Mutating a minibinder against a helical site on a DUF7832 protein

A helical surface made largely of glycine, alanine, isoleucine and methionine offers a binder few polar groups to recognise. The problem is to cover a greasy, uneven patch closely while accommodating the arginine and glutamine at one end. Such a site was addressed here on a DUF7832 domain-containing protein from Gammaproteobacteria, using a 65-residue minibinder. All structures and effects on binding described below were computed, not measured.

Target sequence: MSKTYAKLQLHGEDRNAEKLGAYIAWLIANDLMSDYQIKVCGADIAMVRMQAMTGPAFLTTVLDGEFKQSQLNDLGQLFSEHYFMTDKYTEDYGSCQYEGDDEWHRFDELSPKISAAFRLWKQPATKKGMAKIIQFPFGKKR

Starting binder: MSFAERVRRIRNFEDLLELVEDVLRSDRSNEEVLEEVEEDARRGGKARHERVADALRFLVDVYGN

Structure prediction before any mutation:
């Protein structure tokens, strides 16, 4: 049975759709969707990749408000369980300073944070200690 | 009009689908076309063109392979 990672409430309230949809847009942009999901909704995935559809809109209209394990390939599942299903994504999302309504402006600030976490997670265990030192001064130079 | 020029002129998803169809029907290698388009978008320096070129590669790979 496919595990549910997150599901929007009945009316998609608050910022849950924005927060979850932004992560899904990152997954789409980084080729972490499953082959099945690509087969059944490739056109919508392409719209998100060219920013003709937002991640929140994709979540609500294409995924019916539910983010599931089966929508991701193996790498996407492993990363999401490490990053999304823990406090890590919430921490990075909350660290963004943009508070407006432009989803793609928010994505420009958020996406590099997710990508940095992804690169760190993919490294061999011995390098993670070195990356932690590097990441500590990371935000000050950008 | 070259495929690279068409990428720069795409305004909506319907235009992209037409371009995908034309690339798949052309006598040129898909990879040759995609590399040319991506290089042109990169040289032009506009993120929108790079996103359209990326979406083109995605759909050509889905429907052509």
């Amino acid at each position: 049975m496919s595990k549910t990672y997150a599901k929007l409430q009945l009316h998609g309230e608050d910022r849950n759709a924005e927060k979850l949809g932004a992560y899904i847009a990152w997954l789409i942009a980084n080729d972490l969707m499953s082959d099945y999901q690509i087969k059944v909704c490739g056109a919508d995935i392409a719209m998100v990749r060219m920013q003709a559809m937002t991640g929140p809109a994709f979540l609500t209209t294409v995924l019916d408000g539910e983010f599931k394990q089966s929508q991701l390939n193996d790498l996407g599942q492993l990363f999401s369980e490490h990053y999304f299903m823990t406090d890590k994504y919430t921490e990075d999302y909350g660290s963004c300073q943009y508070e407006g309504d432009d989803e793609w402006h928010r994505f420009d600030e958020l996406s590099p944070k997710i990508s940095a976490a992804f690169r760190l997670w993919k490294q061999p265990a011995t390098k993670k200690g070195m990356a932690k030192i590097i990441q500590f001064p990371f935000g000050k130079k950008r | 009009m070259s495929f690279a020029e068409r990428v720069r002129r795409i305004r909506n998803f319907e235009d992209l689908l037409e371009l995908v169809e034309d690339v798949l029907r052309s006598d040129r290698s898909n990879e040759e076309v995609l590399e040319e388009v991506e290089e042109d978008a990169r040289r032009g320096g506009k993120a929108r063109h790079e996103r359209v070129a990326d979406a083109l590669r995605f759909l050509v790979d889905v429907y052509g392979n």

Initially, the binder's second helix placed Phe13 against target Ala43 and Met47, and Leu16 against target Met50. Its fourth helix contributed Arg51, Asp54, Ala55, Phe58 and Leu59. Mutations always refer to the binder, and each design was built on and compared with the reference, the best sequence up to that point.

The affinity of the Ala55Trp/Phe58Gln variant was predicted to sink far below that of the reference, and no reliable complex was obtained. Ala55 had rested on target Met50, while Phe58 had spanned target Ile38, Gly42, Ile45, Ala46 and Arg49. Tryptophan may have crowded the former position, and polar glutamine was probably a poor cover for the latter patch.

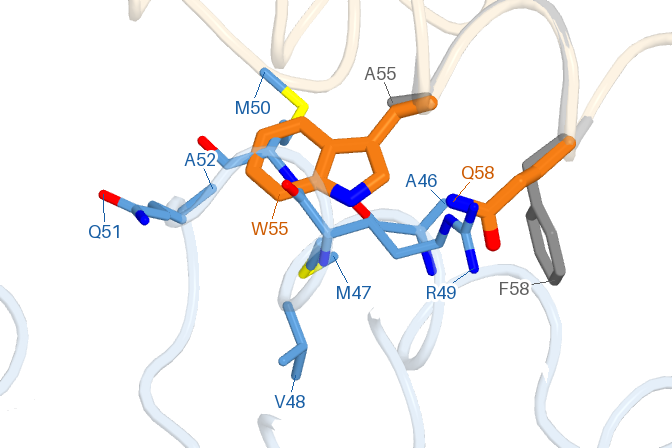
Phe58Gln and Ala55Trp laid onto the earlier pose near target Ala46, Arg49 and Met50, with old side chains gray, new ones orange and target residues blue. Only one of the repeated predictions is pictured each time, with dashes for its possible hydrogen bonds; the discussion ignores those that don't recur across predictions.

Asn12Tyr/Phe58Val, when placed in the reference, shifted predicted binding unfavorably. Loop position 12 only grazed target Met50 with either side chain. Valine kept target Ile45, Ala46 and Arg49 but no longer reached Ile38 or Gly42. Although the binder's Ala55 gained target Ala46, the reduced coverage plausibly explained the loss.

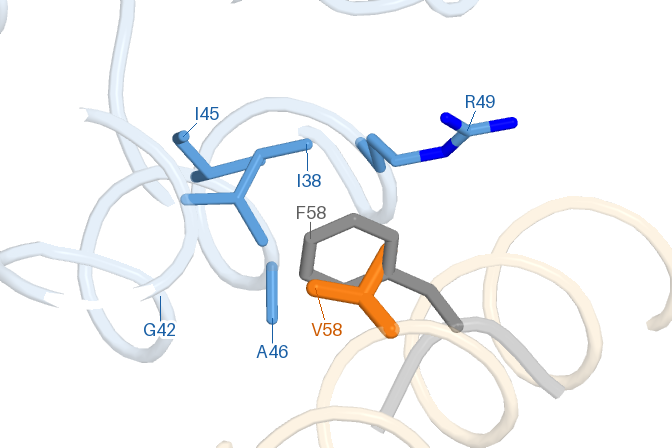
Phe58Val with target Ile38, Gly42, Ile45, Ala46 and Arg49.

In the Phe13Leu/Leu59Phe variant, modelled recognition of the target was much poorer, with no dependable binding mode. Phe13 had lain on target Ala43 and Met47, and Leu59 on target Ala46. Both positions stayed hydrophobic, suggesting that shape mattered at one or both.

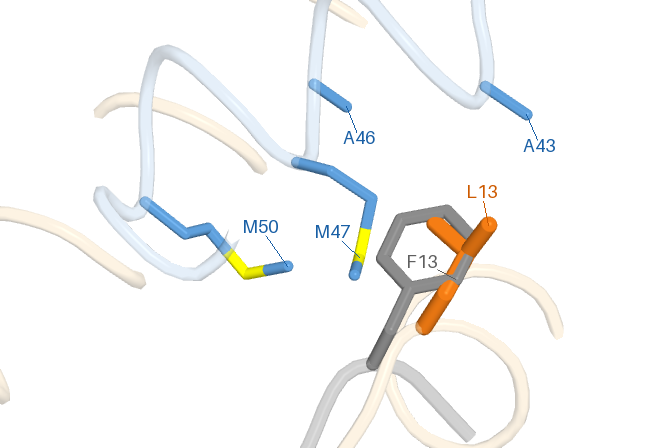
Phe13Leu with target Ala43, Ala46, Met47 and Met50.

In the computational screen, Arg51Phe/Phe58Leu was predicted to weaken binding greatly, and the binder could not be placed with confidence. Arg51 had lain against target Met50 and Gln51 and hydrogen-bonded to the latter. A phenylalanine side chain cannot make that bond, and leucine offered less surface than the ring at 58.

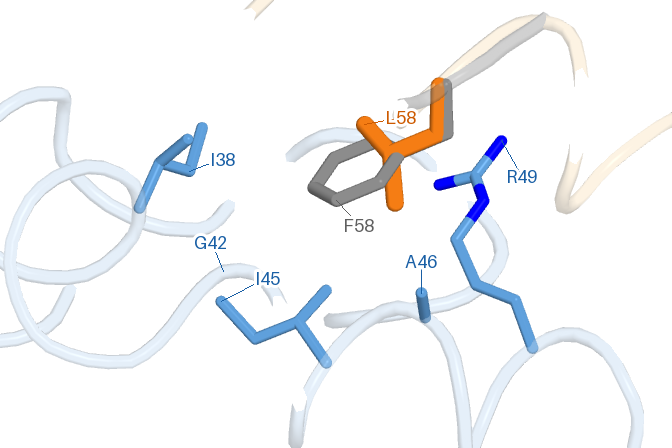
Phe58Leu laid onto the earlier pose beside target Ile38, Gly42, Ala46 and Arg49.

With Ile10Val/Lys46Val, the binder likely ranked above the reference, and this design replaced it. Position 10 brushed target Met50 before and after, and binder position 46 made no stable contact in either form. Both lay in loops, and the contacts did not explain the gain.

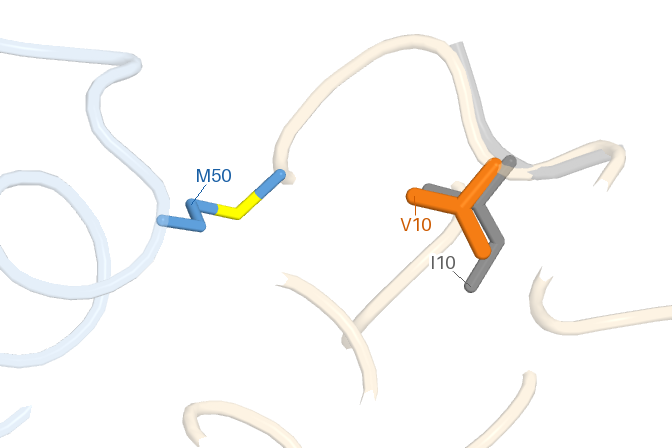
Ile10Val beside target Met50.

The Asn12Ile/Arg51Lys variant's computed affinity fell well below that of the new reference. Isoleucine lost the slight contact with target Met50, while the binder's Phe13 gained target Ala46. Lysine still lay against target Met50 and Gln51 but made no hydrogen bond, suggesting that positive charge alone could not replace arginine's longer, branched head group.

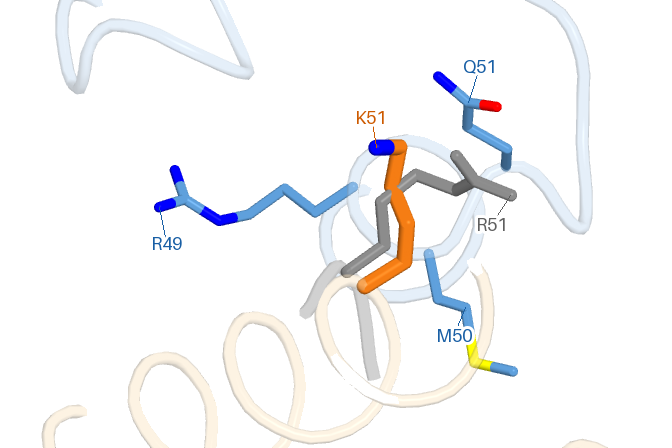
Arg51Lys with target Arg49, Met50 and Gln51.

Introducing Arg51Leu/Asp54Trp moved predicted binding sharply for the worse. Leucine touched target Arg49 and Met50 but gave up Gln51, and tryptophan merely leaned on target Arg49, with which Asp54 had formed a salt bridge. The binder shifted, and its Phe58 also lost that arginine. Hydrophobic contact apparently could not substitute for the polar pairings.

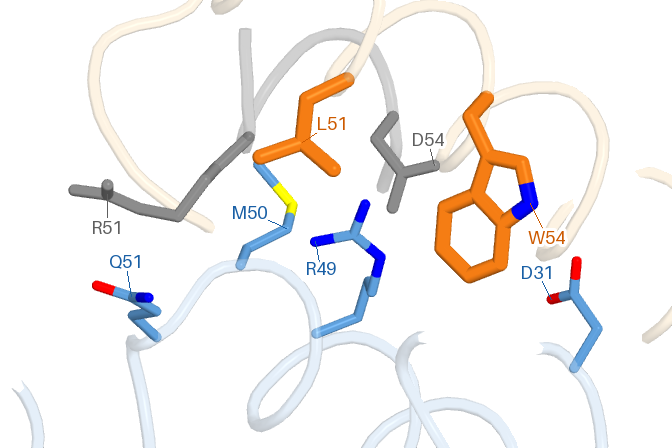
Arg51Leu and Asp54Trp with target Asp31, Arg49, Met50 and Gln51.

Recognition by the Val10Pro/Arg51Lys variant was predicted to be far poorer, and no credible complex emerged. Lysine again replaced the arginine that bonded to target Gln51, while proline may have distorted the loop beside target Met50. Their effects could not be separated.

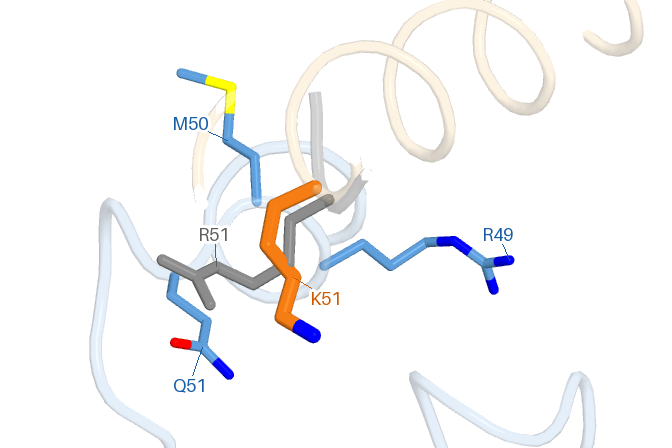
Arg51Lys near target Arg49, Met50 and Gln51.

The screen predicted that Asp54Ile/Val62Tyr would weaken binding severely, leaving the binder's position uncertain. Isoleucine removed the charge paired with target Arg49, and tyrosine added considerable bulk where Val62 had just reached target Ile38. Either could have been responsible.

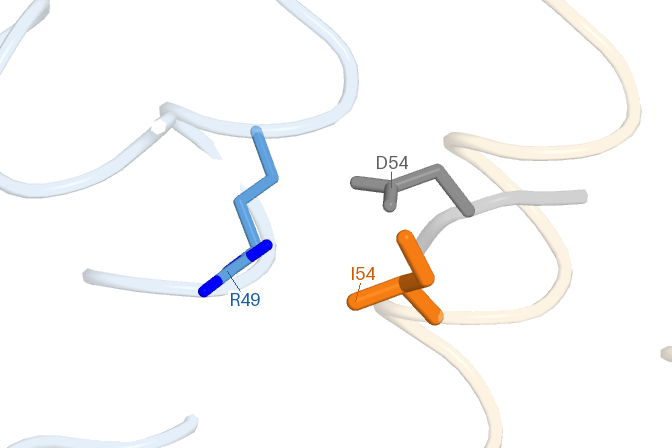
Asp54Ile beside target Arg49.

With Phe58Met/Leu59Pro, the binder likely ranked far below the reference, and its placement was unresolved. Flexible methionine replaced the ring spanning the patch around target Gly42 and Ala46. Proline, which lacks a backbone amide hydrogen, probably disrupted the fourth helix where Leu59 had met target Ala46.

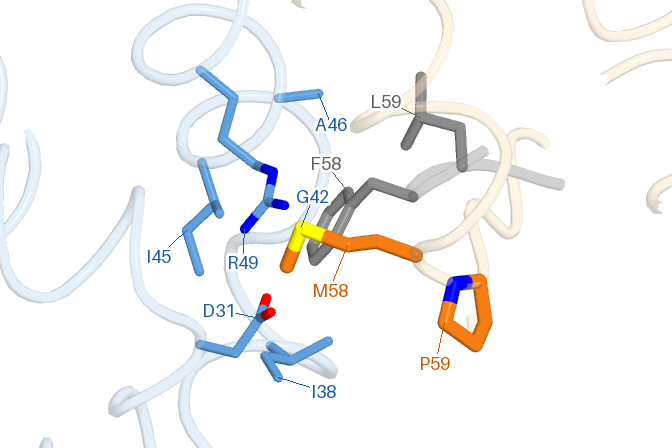
Phe58Met and Leu59Pro laid onto the earlier pose near target Ile38, Gly42, Ala46 and Arg49.

The predicted affinity of the Val20Phe/Arg48Glu variant rose far above that of the reference, and both mutations were carried forward. Neither position, in the second and fourth helices respectively, contacted the target steadily before or after. Elsewhere, however, the binder's Phe13 gained target Ala46, Val62 settled onto target Ile38, and Tyr63 onto target Gly42. Altered packing or charge balance within the binder may have seated its helices better, though neither mutation could be credited alone.

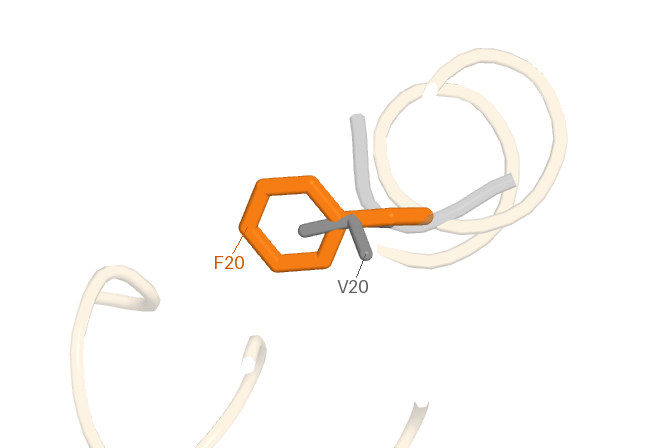
Val20Phe, with no target residue close enough to be drawn.

Placed in this reference, Leu16Gln/Phe58Leu shifted computed binding very unfavorably. Glutamine still touched target Met50, but brought a polar amide to a greasy partner. Leucine kept target Gly42, Ala46 and Arg49 and lost Ile38 and Ile45. The binder's Ala55 gained target Ala46, but its Arg51 lost the bond to target Gln51, so the disturbance apparently spread beyond the mutated positions.

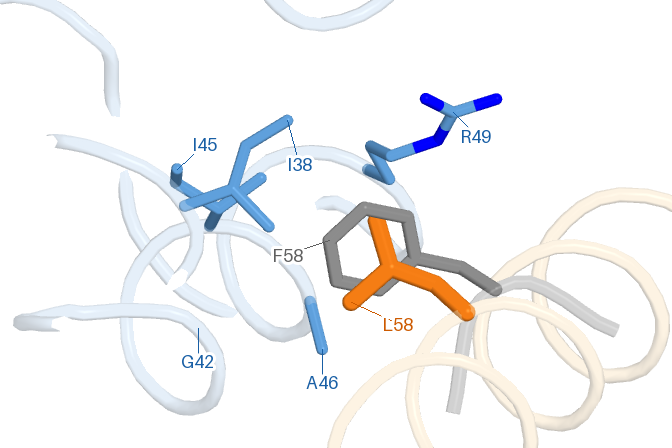
Phe58Leu with target Ile38, Gly42, Ile45, Ala46 and Arg49.

In the Arg51Tyr/Tyr63Trp variant, predicted recognition was much poorer, without a trustworthy complex. In the reference, Tyr63 lay over target Gly42 and hydrogen-bonded to the backbone of target Ala43. Its hydroxyl was now gone, as was the arginine that bonded to target Gln51, so polar contacts at both ends of the site were probably compromised.

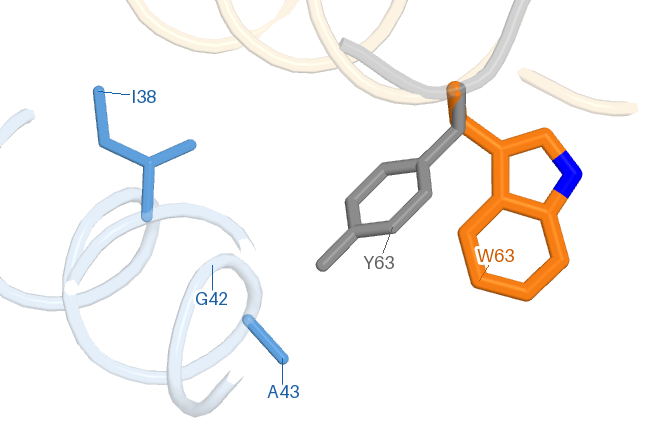
Tyr63Trp laid onto the earlier pose near target Ile38, Gly42 and Ala43.

Phe13Asp/Tyr63Trp was computed to weaken binding substantially. Aspartate retained target Met47 but left Ala43 and Ala46, placing a charge by a nonpolar surface. Tryptophan covered target Gly42 and Ala43 without the backbone bond. New packing by the binder's Val10 on target Met50, and Ala55 on target Ala46 and Met50, evidently did not compensate.

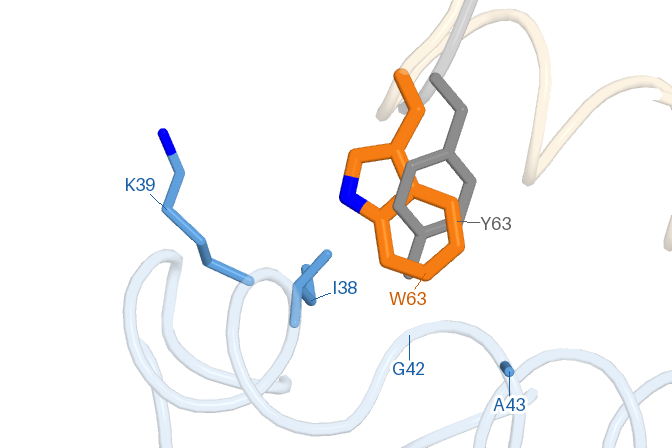
Tyr63Trp with target Ile38, Lys39, Gly42 and Ala43.

With Leu16Val/Asp54Met, the binder was expected to rank far beneath the reference. Valine still met target Met50, whereas methionine only skimmed target Arg49. The lost salt bridge was the more visible cost, and it came despite new contacts from the binder's Ala55 to target Met50 and from Tyr63 to the target Gly42 backbone.

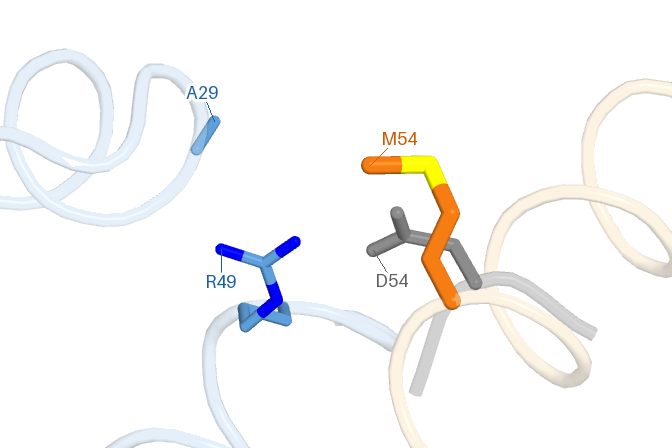
Asp54Met with target Ala29 and Arg49.

The Val10Ile/Asn12Ser variant's predicted affinity stayed about level with that of the reference, which was retained. Both loop positions still grazed target Met50, and the binder's Tyr63 added a hydrogen bond to the target Gly42 backbone. Modest changes seemed tolerable at this edge, where restoring the original isoleucine alongside serine had no evident cost.

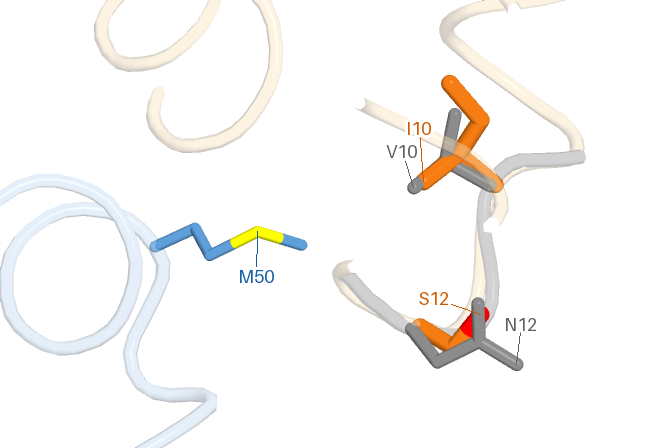
Val10Ile and Asn12Ser beside target Met50.

Val52Trp/Tyr63Phe, when introduced, shifted predicted binding steeply downward, and no convincing arrangement was found. Val52 had only brushed target Met50, and tryptophan may have been too large there. Phenylalanine kept the ring at 63 but lacked the hydroxyl that presumably bonded to the target Ala43 backbone.

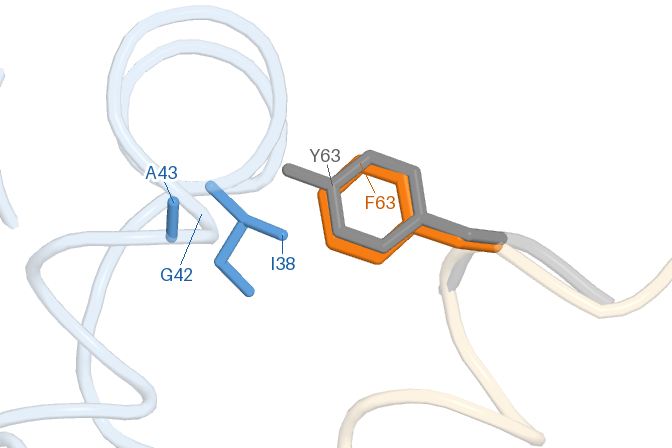
Tyr63Phe laid onto the earlier pose near target Ile38, Gly42 and Ala43.

In the Leu59Phe/Tyr63Val variant, modelled recognition was far poorer, again without a reliable complex. Phenylalanine may have crowded target Ala46, while valine offered neither a ring to cover target Gly42 nor a hydroxyl for the Ala43 backbone.

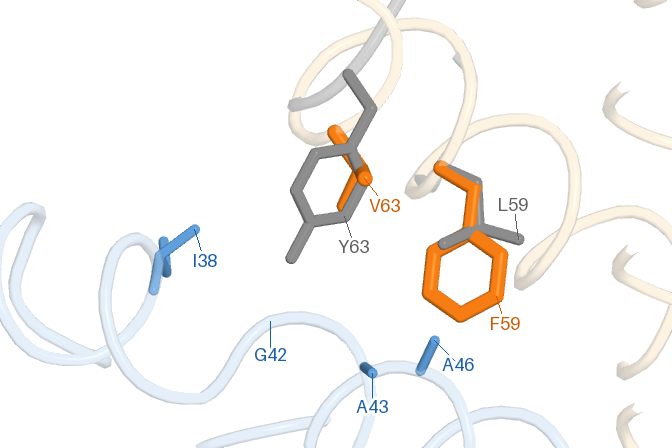
Tyr63Val and Leu59Phe laid onto the earlier pose near target Ile38, Gly42, Ala43 and Ala46.

The best design overall carried Ile10Val/Val20Phe/Lys46Val/Arg48Glu. It was predicted to bind far better than the starting sequence, with a confidently modelled interface.

Final binder: MSFAERVRRVRNFEDLLELFEDVLRSDRSNEEVLEEVEEDARRGGVAEHERVADALRFLVDVYGN

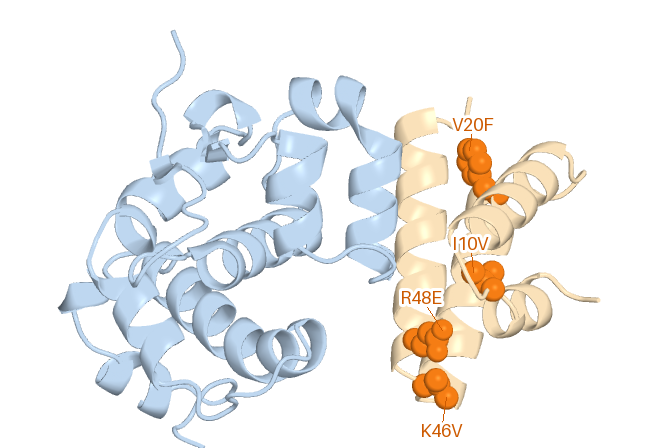
The final complex, with the target pale blue, the binder pale orange and side chains that differ from the start as orange spheres.

The predictions favored broad aromatic side chains over the target's small residues: Phe58 across the patch from target Ile38 to Arg49, Phe13 over target Ala43, Ala46 and Met47, and Tyr63 over target Gly42 with a bond to the Ala43 backbone. Aliphatic side chains completed the cover, with Leu16 on target Met50, Leu59 on target Ala46 and Val62 on target Ile38. At the polar end, they favored Asp54 opposite target Arg49, and arginine rather than lysine at binder position 51, opposite target Gln51.

Designs that shrank the rings, removed the polar pairings, added bulk at binder positions 52, 55, 59 or 62, or introduced proline all fared worse, although paired mutations left individual blame uncertain. Predicted gains came from keeping the main contact residues and changing positions with little or no direct contact.